Recognition of a cupin domain by a nanobody

The target is a cupin type-2 domain-containing protein, and the binder is a nanobody (VHH) of 121 residues.

Target sequence: MTQHKEVKKEWGKEEWITNRDYCGKKLTLNKGFRCSMHYHKNKDETFYILKGRVLMETNNEKRIMLPGDSILITPNTKHRFTGLEDSEIMEFSTHHEDSDSYRDELSGKVDLDKLDLK

Starting design: QVQLVESGGGLVQPGGSLRLSCAASGITGTVYIMGWYRQAPGKQRELVARSSSSGGTDYADSVKGRFTISRDNDKSTVYLQMNSLKPEDTAVYYCNIEAVDLETVKIYTSWGQGTQVTVSS

A model of the two together, with the target as the first chain:
């Protein structure tokens, strides 16, 4: 059973492959854009980099990720990804609900030369 | 000051192998990416291979299956094993890092001076 759905975002797009007890999404992340800093109360998820170069920020950690890298994001962990290059990311998670997303900041364009990593 | 010391370049016949090494010193913060770029005469510098601190890798299509990057994070050293070398691999190979500077808290890049690889019969 395939629930393929495409969701346009300011930073690129999400392609929802399935959303049952488990969720699979392919994220297209444009160079120079970031998603909002956010967290989920219920969703447990892993991001896996397919292509490009991604800055992943969590509560107190920052990591630059290349193809083959992954990171586990547990419930209540704030996170944000930024495309240092045009990138593609697979998201594997438990069931996704939009009401389970809590945002502190807006998504948008960022000046890659002025990134503050502290 | 950050210094990158490259070694392992040289002259080799087509089909041969070389192993490049690059040791980085003077680094004060996290080294996110270590990698190799190359520049042939009259061409722009291009990515060959790069590796994240977590083991992720990214290769140019032209070298996949022939070149292998590896890194020793404890020694801030990156290697490039180059097999099945072709004349079109002839270039100056540059070591590159992407790291954070603890004083400015910004991502910076640093480059080595390059090592010549020449593939010729």
């Amino acid at each position: 059973m395939t629930q393929h759905k495409e969701v346009k975002k300011e930073w690129g797009k999400e392609e929802w492959i399935t959303n049952r007890d488990y969720c699979g999404k392919k994220l297209t992340l444009n160079k120079g854009f970031r998603c909002s800093m956010h967290y989920h109360k219920n969703k447990d998820e892993t991001f896996y980099i397919l292509k490009g170069r991604v800055l992943m920020e969590t509560n107190n950690e920052k990591r630059i990720m290349l193809p083959g890298d992954s990171i586990l994001i547990t419930p209540n962990t704030k996170h944000r990804f930024t495309g240092l290059e045009d990138s593609e990311i697979m998201e594997f998670s438990t069931h996704h609900e939009d009401s389970d997303s809590y945002r502190d900041e807006l998504s948008g364009k960022v000046d890659l030369d002025k990134l503050d990593l502290k | 000051q950050v210094q990158l010391v490259e070694s392992g370049g040289g002259l080799v016949q087509p089909g041969g192998s070389l192993r490049l090494s690059c040791a980085a010193s003077g680094i004060t913060g996290t080294v996110y990416i270590m990698g190799w770029y190359r520049q042939a005469p009259g061409k722009q510098r291009e990515l060959v291979a790069r590796s994240s601190s977590s083991g992720g890798t990214d290769y140019a299509d032209s070298v996949k299956g022939r070149f292998t990057i590896s890194r020793d994070n404890d020694k801030s050293t990156v290697y490039l094993q180059m097999n099945s070398l072709k004349p079109e691999d002839t270039a100056v190979y540059y070591c590159n890092i992407e790291a954070v500077d603890l004083e400015t808290v910004k991502i910076y890049t640093s480059w080595g001076q390059g090592t010549q690889v020449t593939v010729s019969s």

All structures and outcomes here are computed: predictions, not assays, decide how each design fares. Numbering is sequential along each chain, not by an antibody scheme, and residues belong to the binder unless marked as the target's.

The starting design engages all three binding loops. In CDR1, Y32 lies against target I64 and L117, and I33 against target I64 and L66. In CDR2, R50 and S52 rest on target L66, while S52 and the backbone of G56 hydrogen-bond to target D69. T57 makes a main-chain hydrogen bond with target P67, which D58 also touches. R50 forms a salt bridge with target E85, although like charges are close: R50 to target R53, and D58 to target E85. In CDR3, E98 pairs with target R53, and V100, V105 and I107 gather around target L117.

Each candidate is made from, and compared with, the best design so far, called the template.

1. For the binder carrying S54→Q + D58→I + V100→M, predicted association is strongly disfavored relative to the template. S54 only grazes target R63 and D69, whereas D58 rests on target P67 and V100 on target L117. The candidate cannot be placed reliably on the target, so no single mutation can be blamed.

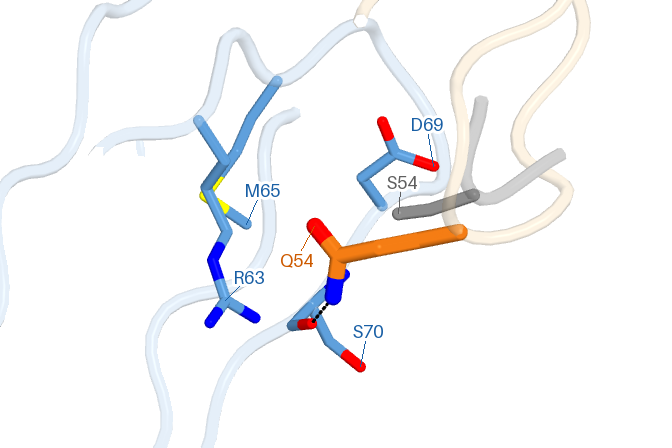
S54→Q near target R63 and D69, with the old side chain gray, the new one orange and target residues blue. Only one of the repeated predictions is pictured each time, with dashes for its possible hydrogen bonds; a bond that most other predictions lack is treated as absent in the text.

2. The mutant S52→R + V105→Q + I107→M is predicted to be sharply affinity-reducing, and no dependable complex emerges. The small S52 touches target L66 while bonding to target D69, a setting that may leave no room for arginine. The other mutations alter two nonpolar contacts with target L117.

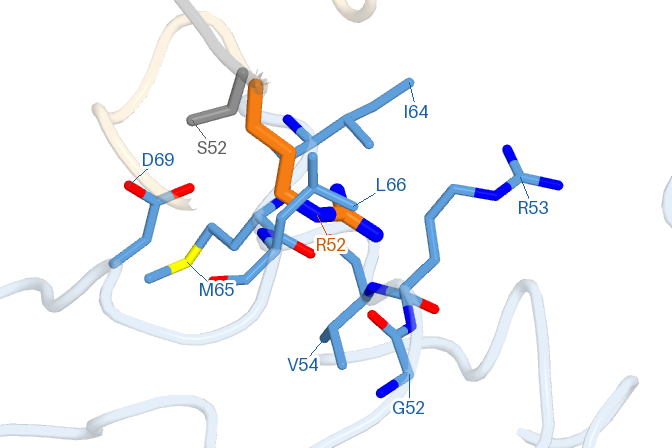
S52→R laid onto the template's pose, beside target L66 and D69.

3. The computed binding call for G29→N + S54→G is a gain. Position 29 makes no lasting contact in either form, and G54 skims target R63 and D69 as serine does. The binder shifts, however: E98 now lies against target R53 and I64, and V100 against target I64, while Y32 leaves target I64 and V105 leaves target K118. Any benefit thus appears indirect. This candidate becomes the template.

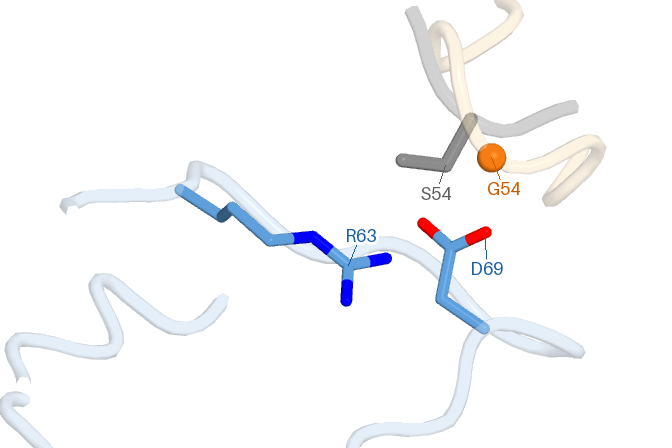
S54→G beside target R63 and D69.

4. V105→H + I107→V is expected to lower affinity greatly. In the new template, V105 touches target K62, and I107 rests on target L115 while its main chain bonds to target D116 and L117. The candidate has no well-defined pose. Valine can make the same backbone bonds, so lost side-chain packing or the bulkier histidine may be responsible.

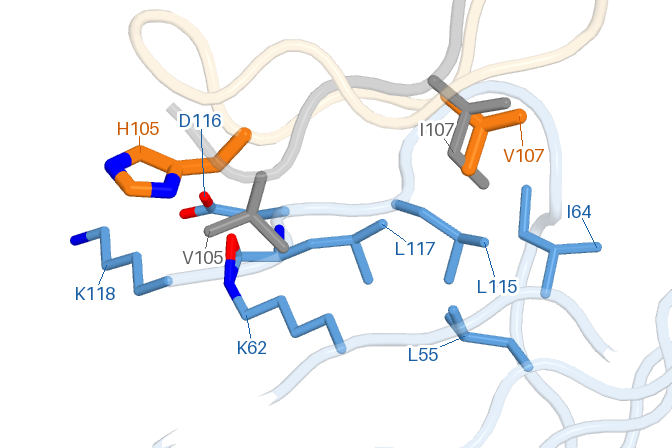
V105→H + I107→V with target K62, L115, D116 and L117.

5. The predicted affinity conferred by S52→V + G56→H falls far below the template's, and the binding geometry is uncertain. Both original residues hydrogen-bond to target D69. Valine has no hydroxyl to offer a carboxylate, and histidine may disturb a loop shape that glycine permits.

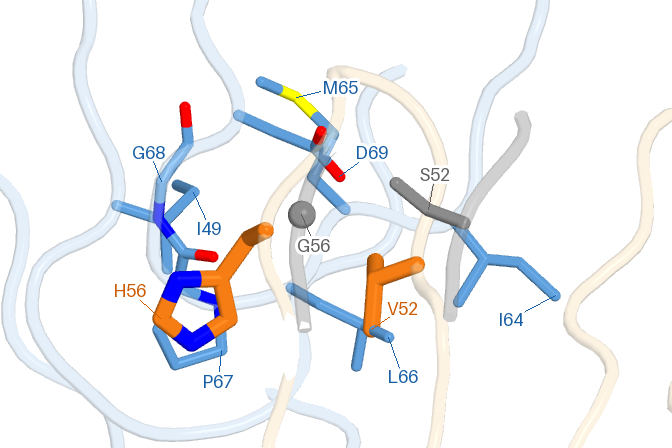
S52→V + G56→H superimposed on the template's pose, near target L66, P67 and D69.

6. The R50→Q + Y108→I variant is modelled to associate far less readily than the template, with no trustworthy placement. Glutamine removes a positive charge near target R53 but cannot keep the salt bridge to target E85, plausibly a poor exchange. Y108 only brushes target D116 and L117, yet its replacement may also contribute.

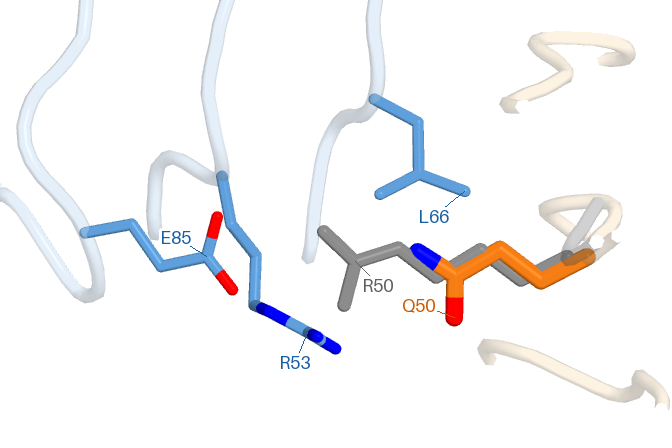
R50→Q among target R53, L66 and E85.

7. With G54→K + K106→N + T109→Y, predicted association is favored over the template. K54 lies along target R63, presumably through its hydrocarbon stem, since both residues are positive. Position 106 moves from target D116 to D113. Where threonine scarcely reaches target L117, Y109 rests on target K114 and makes main-chain bonds with target L115 and L117. The binder also resettles, bringing V31 onto target K62, R63 and I64. The contributions cannot be separated, and all three mutations enter the template.

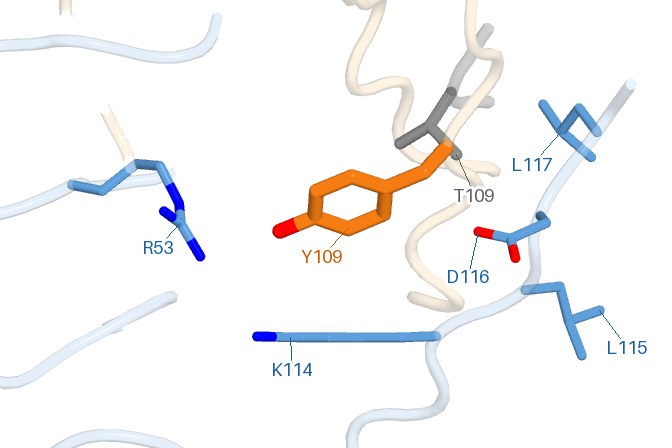
T109→Y beside target K114, L115 and L117.

8. The mutant I33→V + K54→G + N106→K is computed to be affinity-reducing. V33 still meets target I64 and L66, but glycine gives up the packing on target R63, and K106 returns to target D116. As the pose shifts, V31 loses target K62 and I64. Thinner coverage of this target strand may explain the decline, and the template stays.

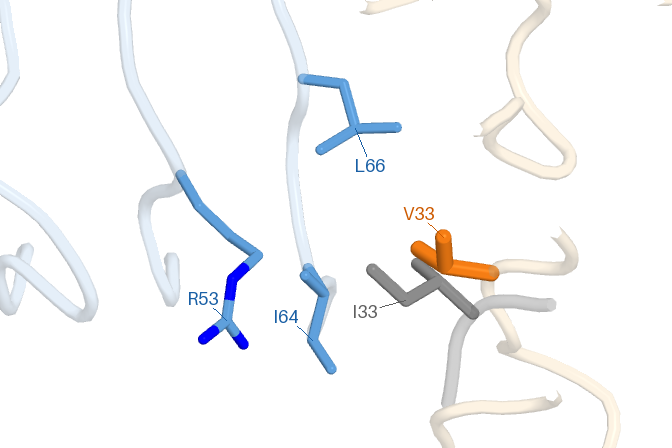
I33→V against target I64 and L66.

9. For I33→F + V100→I + Y108→R, the predicted result is a large loss of binding, without a credible pose. I33 and V100 share target I64, where larger side chains could crowd each other. Arginine also puts a charge where Y108 lies against the nonpolar target L115 and L117.

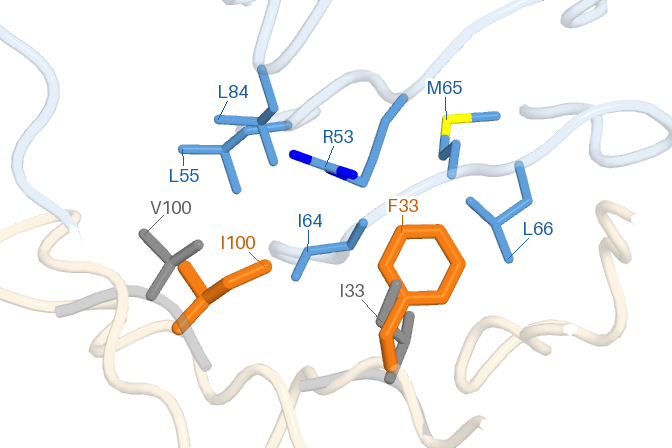
I33→F + V100→I overlaid on the template's pose, around target I64 and L66.

10. V100→A + L102→I + Y108→F is expected to lower affinity. Position 100 slips from target I64 to K62, position 102 loses its packing on target L55 and K62, and F108 no longer holds target L115 and L117. In the shifted pose, the backbones of D101 and T104 bond to target K62, apparently without making up for the lost nonpolar contact.

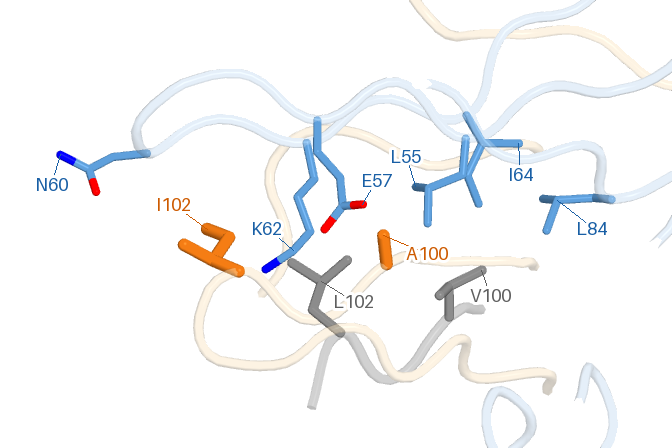
V100→A + L102→I near target L55, K62 and I64.

11. The modelled affinity of V31→R + T57→I + E98→P trails the template's by a wide margin, and the complex is poorly defined. Proline cannot reproduce the salt bridge from E98 to target R53 and may distort CDR3. Arginine at 31 would also bring positive charge beside target K62 and R63.

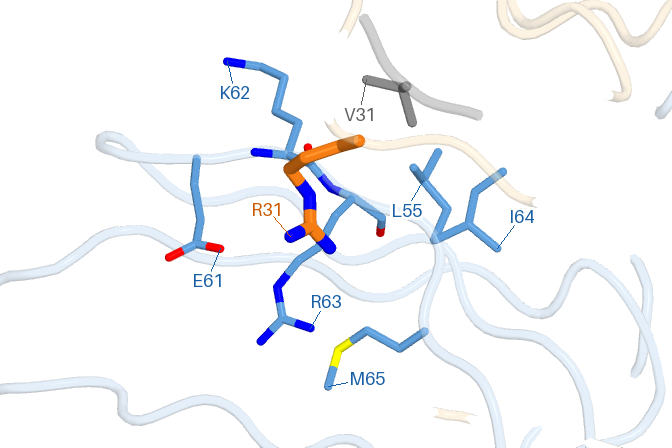
V31→R laid onto the template's pose, beside target K62, R63 and I64.

12. The Y32→F + K54→N + Y109→T variant is predicted to associate less readily than the template. Either ring at 32 only skims target I64. N54, however, loses the packing on target R63, and T109 loses both the contact with target K114 and the main-chain bonds to target L115 and L117. These two mutations are the likelier causes, though neither is isolated.

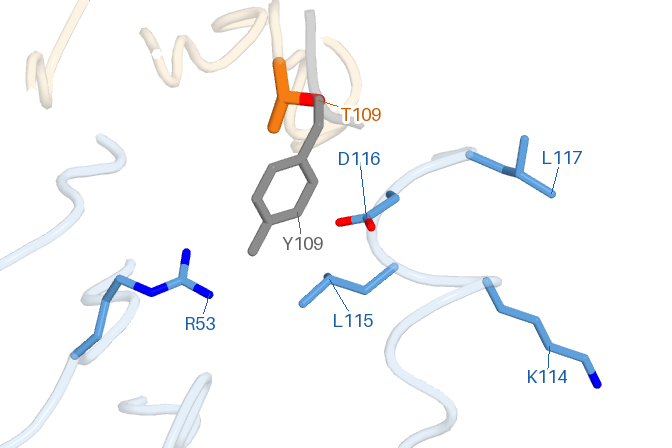
Y109→T with target K114, L115 and L117.

13. For the binder carrying S52→M + T57→F + Y108→F, computed association is heavily disfavored, and no reliable arrangement is found. Methionine replaces the serine that bonds to target D69 with a longer, nonpolar group. T57 binds target P67 through its backbone, so any harm from phenylalanine there would probably come through bulk or loop shape.

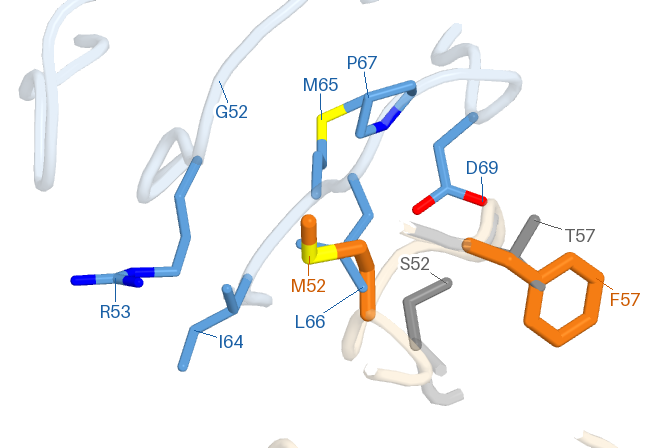
S52→M + T57→F superimposed on the template's pose, near target L66, P67 and D69.

14. The mutant S51→G + G56→L + Y108→Q is predicted to be strongly affinity-reducing, leaving its position on the target unresolved. S51 hardly reaches target L66, but adding one glycine and removing another could reshape CDR2 where G56 bonds to target D69. Glutamine also offers target L115 and L117 less nonpolar surface than tyrosine does.

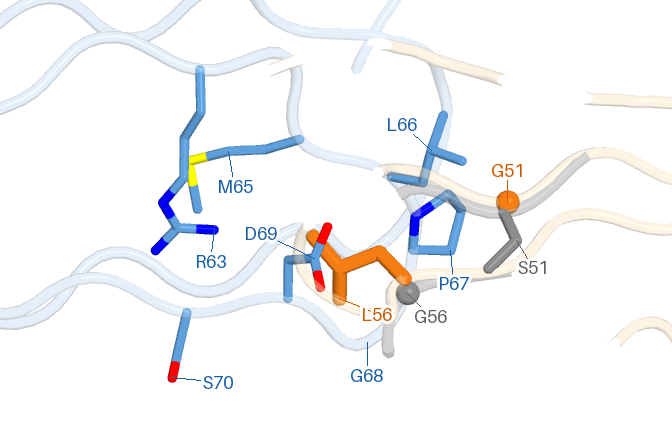
S51→G + G56→L overlaid on the template's pose, by target L66 and D69.

15. The computed binding call for Y32→N + I33→V + N106→K is a gain. N32 gives up a marginal contact with target I64, V33 retains target I64 and L66, and K106 trades target D113 for target L115, D116 and L117. The binder shifts, placing E98 on target I64 and V100 on target K62 and R63. The mutations at 33 and 106 also occur in candidate 8, so keeping K54, introducing N32, or both appear to make the difference. This candidate becomes the template.

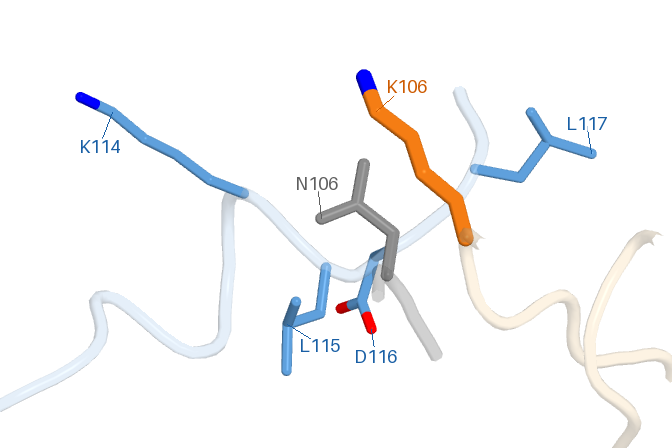
N106→K beside target L115, D116 and L117, with the earlier binder laid onto the candidate's pose.

16. S51→Y + T104→V + I107→N is expected to lower affinity severely, and it yields no convincing pose. In the current template, T104 touches target L117, while I107 lies against target I64 and L84 and shares backbone bonds with target L115 and L117. A polar asparagine seems ill suited to that hydrophobic setting, and tyrosine at 51 may crowd CDR2.

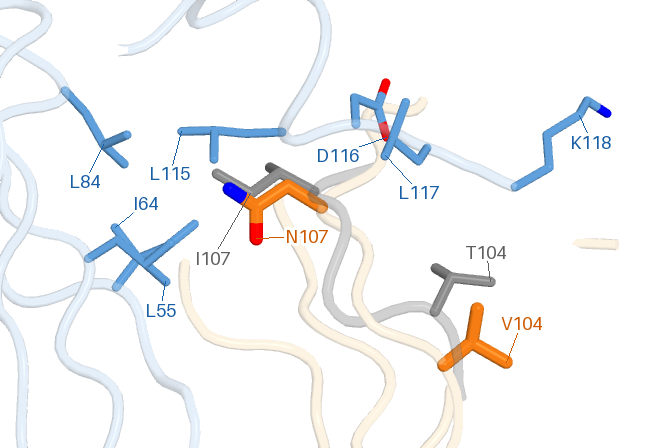
T104→V + I107→N with target I64, L84, L115 and L117.

17. The predicted affinity conferred by G56→P + V105→T + I107→W is far below the template's, with no secure binding mode. Proline restricts the backbone and lacks an amide hydrogen, endangering the bond to target D69. Threonine adds polarity where V105 meets target K62, and tryptophan may be too large for the space by target I64 and L84.

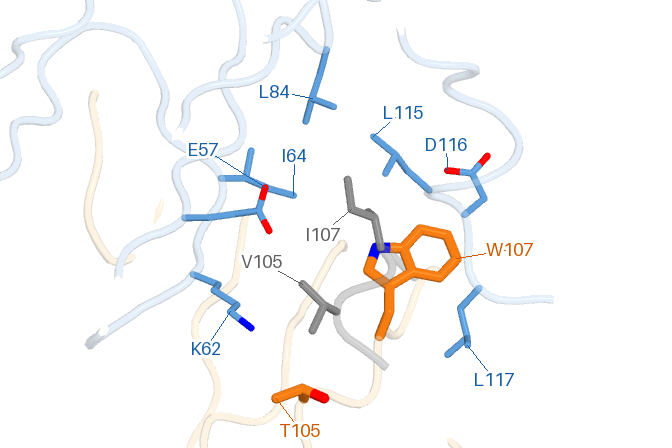
V105→T + I107→W laid onto the template's pose, near target K62, I64 and L84.

18. The S52→E + T104→I variant is modelled to associate much less readily than the template, and its contacts cannot be assigned. Glutamate would set a negative charge beside target D69 in place of a hydrogen-bond partner. That repulsion is a plausible cause, although the change at T104, next to target L117, cannot be excluded.

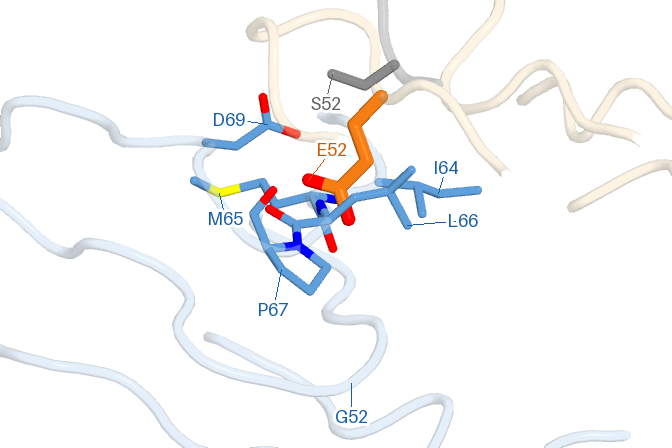
S52→E superimposed on the template's pose, beside target L66 and D69.

19. With D101→I + K106→S + Y109→D, predicted association is disfavored relative to the template. I101 loses target L117, and the short S106 only brushes the stretch that lysine covers. D109 gives up tyrosine's packing and hydrogen bond with target D116, perhaps through charge repulsion. I107 also loses its backbone bond to target L117. New contacts from N32 and V100 to target I64 do not appear to compensate.

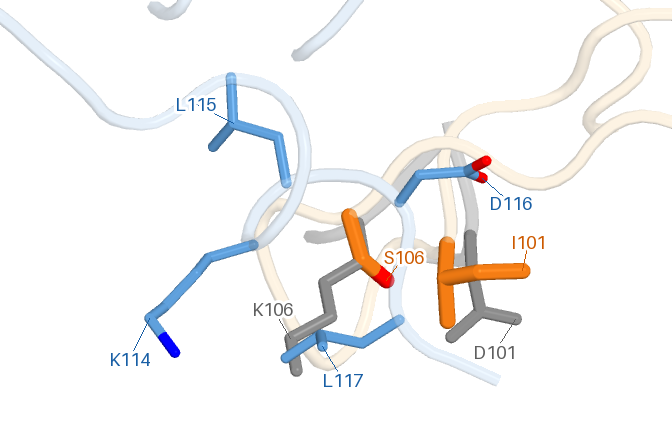
D101→I + K106→S near target L115, D116 and L117.

The best design overall is candidate 15, predicted to bind far better than the start and with a confidently modelled interface. Its net mutations are G29→N + Y32→N + I33→V + S54→K + T109→Y, position 106 having returned to lysine.

Final design: QVQLVESGGGLVQPGGSLRLSCAASGITNTVNVMGWYRQAPGKQRELVARSSSKGGTDYADSVKGRFTISRDNDKSTVYLQMNSLKPEDTAVYYCNIEAVDLETVKIYYSWGQGTQVTVSS

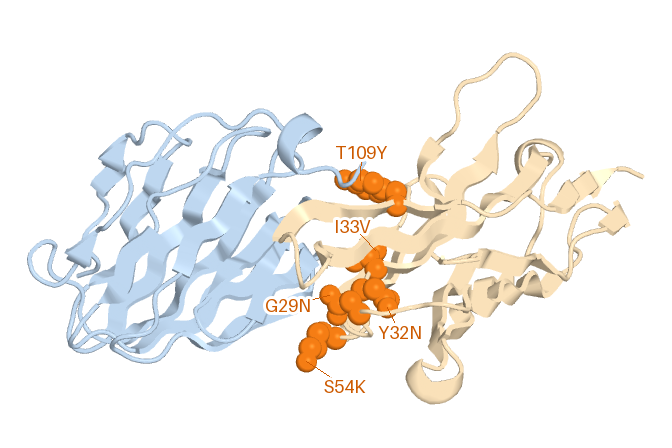
The final complex, with the target pale blue, the binder pale orange and side chains that differ from the start as orange spheres.

The predictions favor a binder that covers the nonpolar patch at target I64 and L66, keeps polar anchors around it and holds the target's C-terminal segment. Because every candidate combines mutations, the preferences at single positions are inferences.

In CDR2, the favored residues facing target D69 are a small hydrogen-bonding serine at 52 and glycine at 56, with the T57 backbone bonded to target P67. A long lysine at 54 adds packing on target R63. Two salt bridges flank the patch, from R50 to target E85 and from E98 to target R53. The patch itself suits moderate aliphatic side chains: valine or isoleucine at 33, and isoleucine at 107, which also pairs its backbone with target L115 and L117. Valines at 31, 100 and 105 cover target K62 and R63. Tyrosines at 108 and 109 are favored along the target's C-terminal segment, supported by D101, T104 and, depending on context, K106.

The predictions argue against added bulk or charge at 52, replacing glycine at 56, removing either salt bridge, making 107 smaller, much larger or polar, and placing an acidic side chain near target D69 or D116.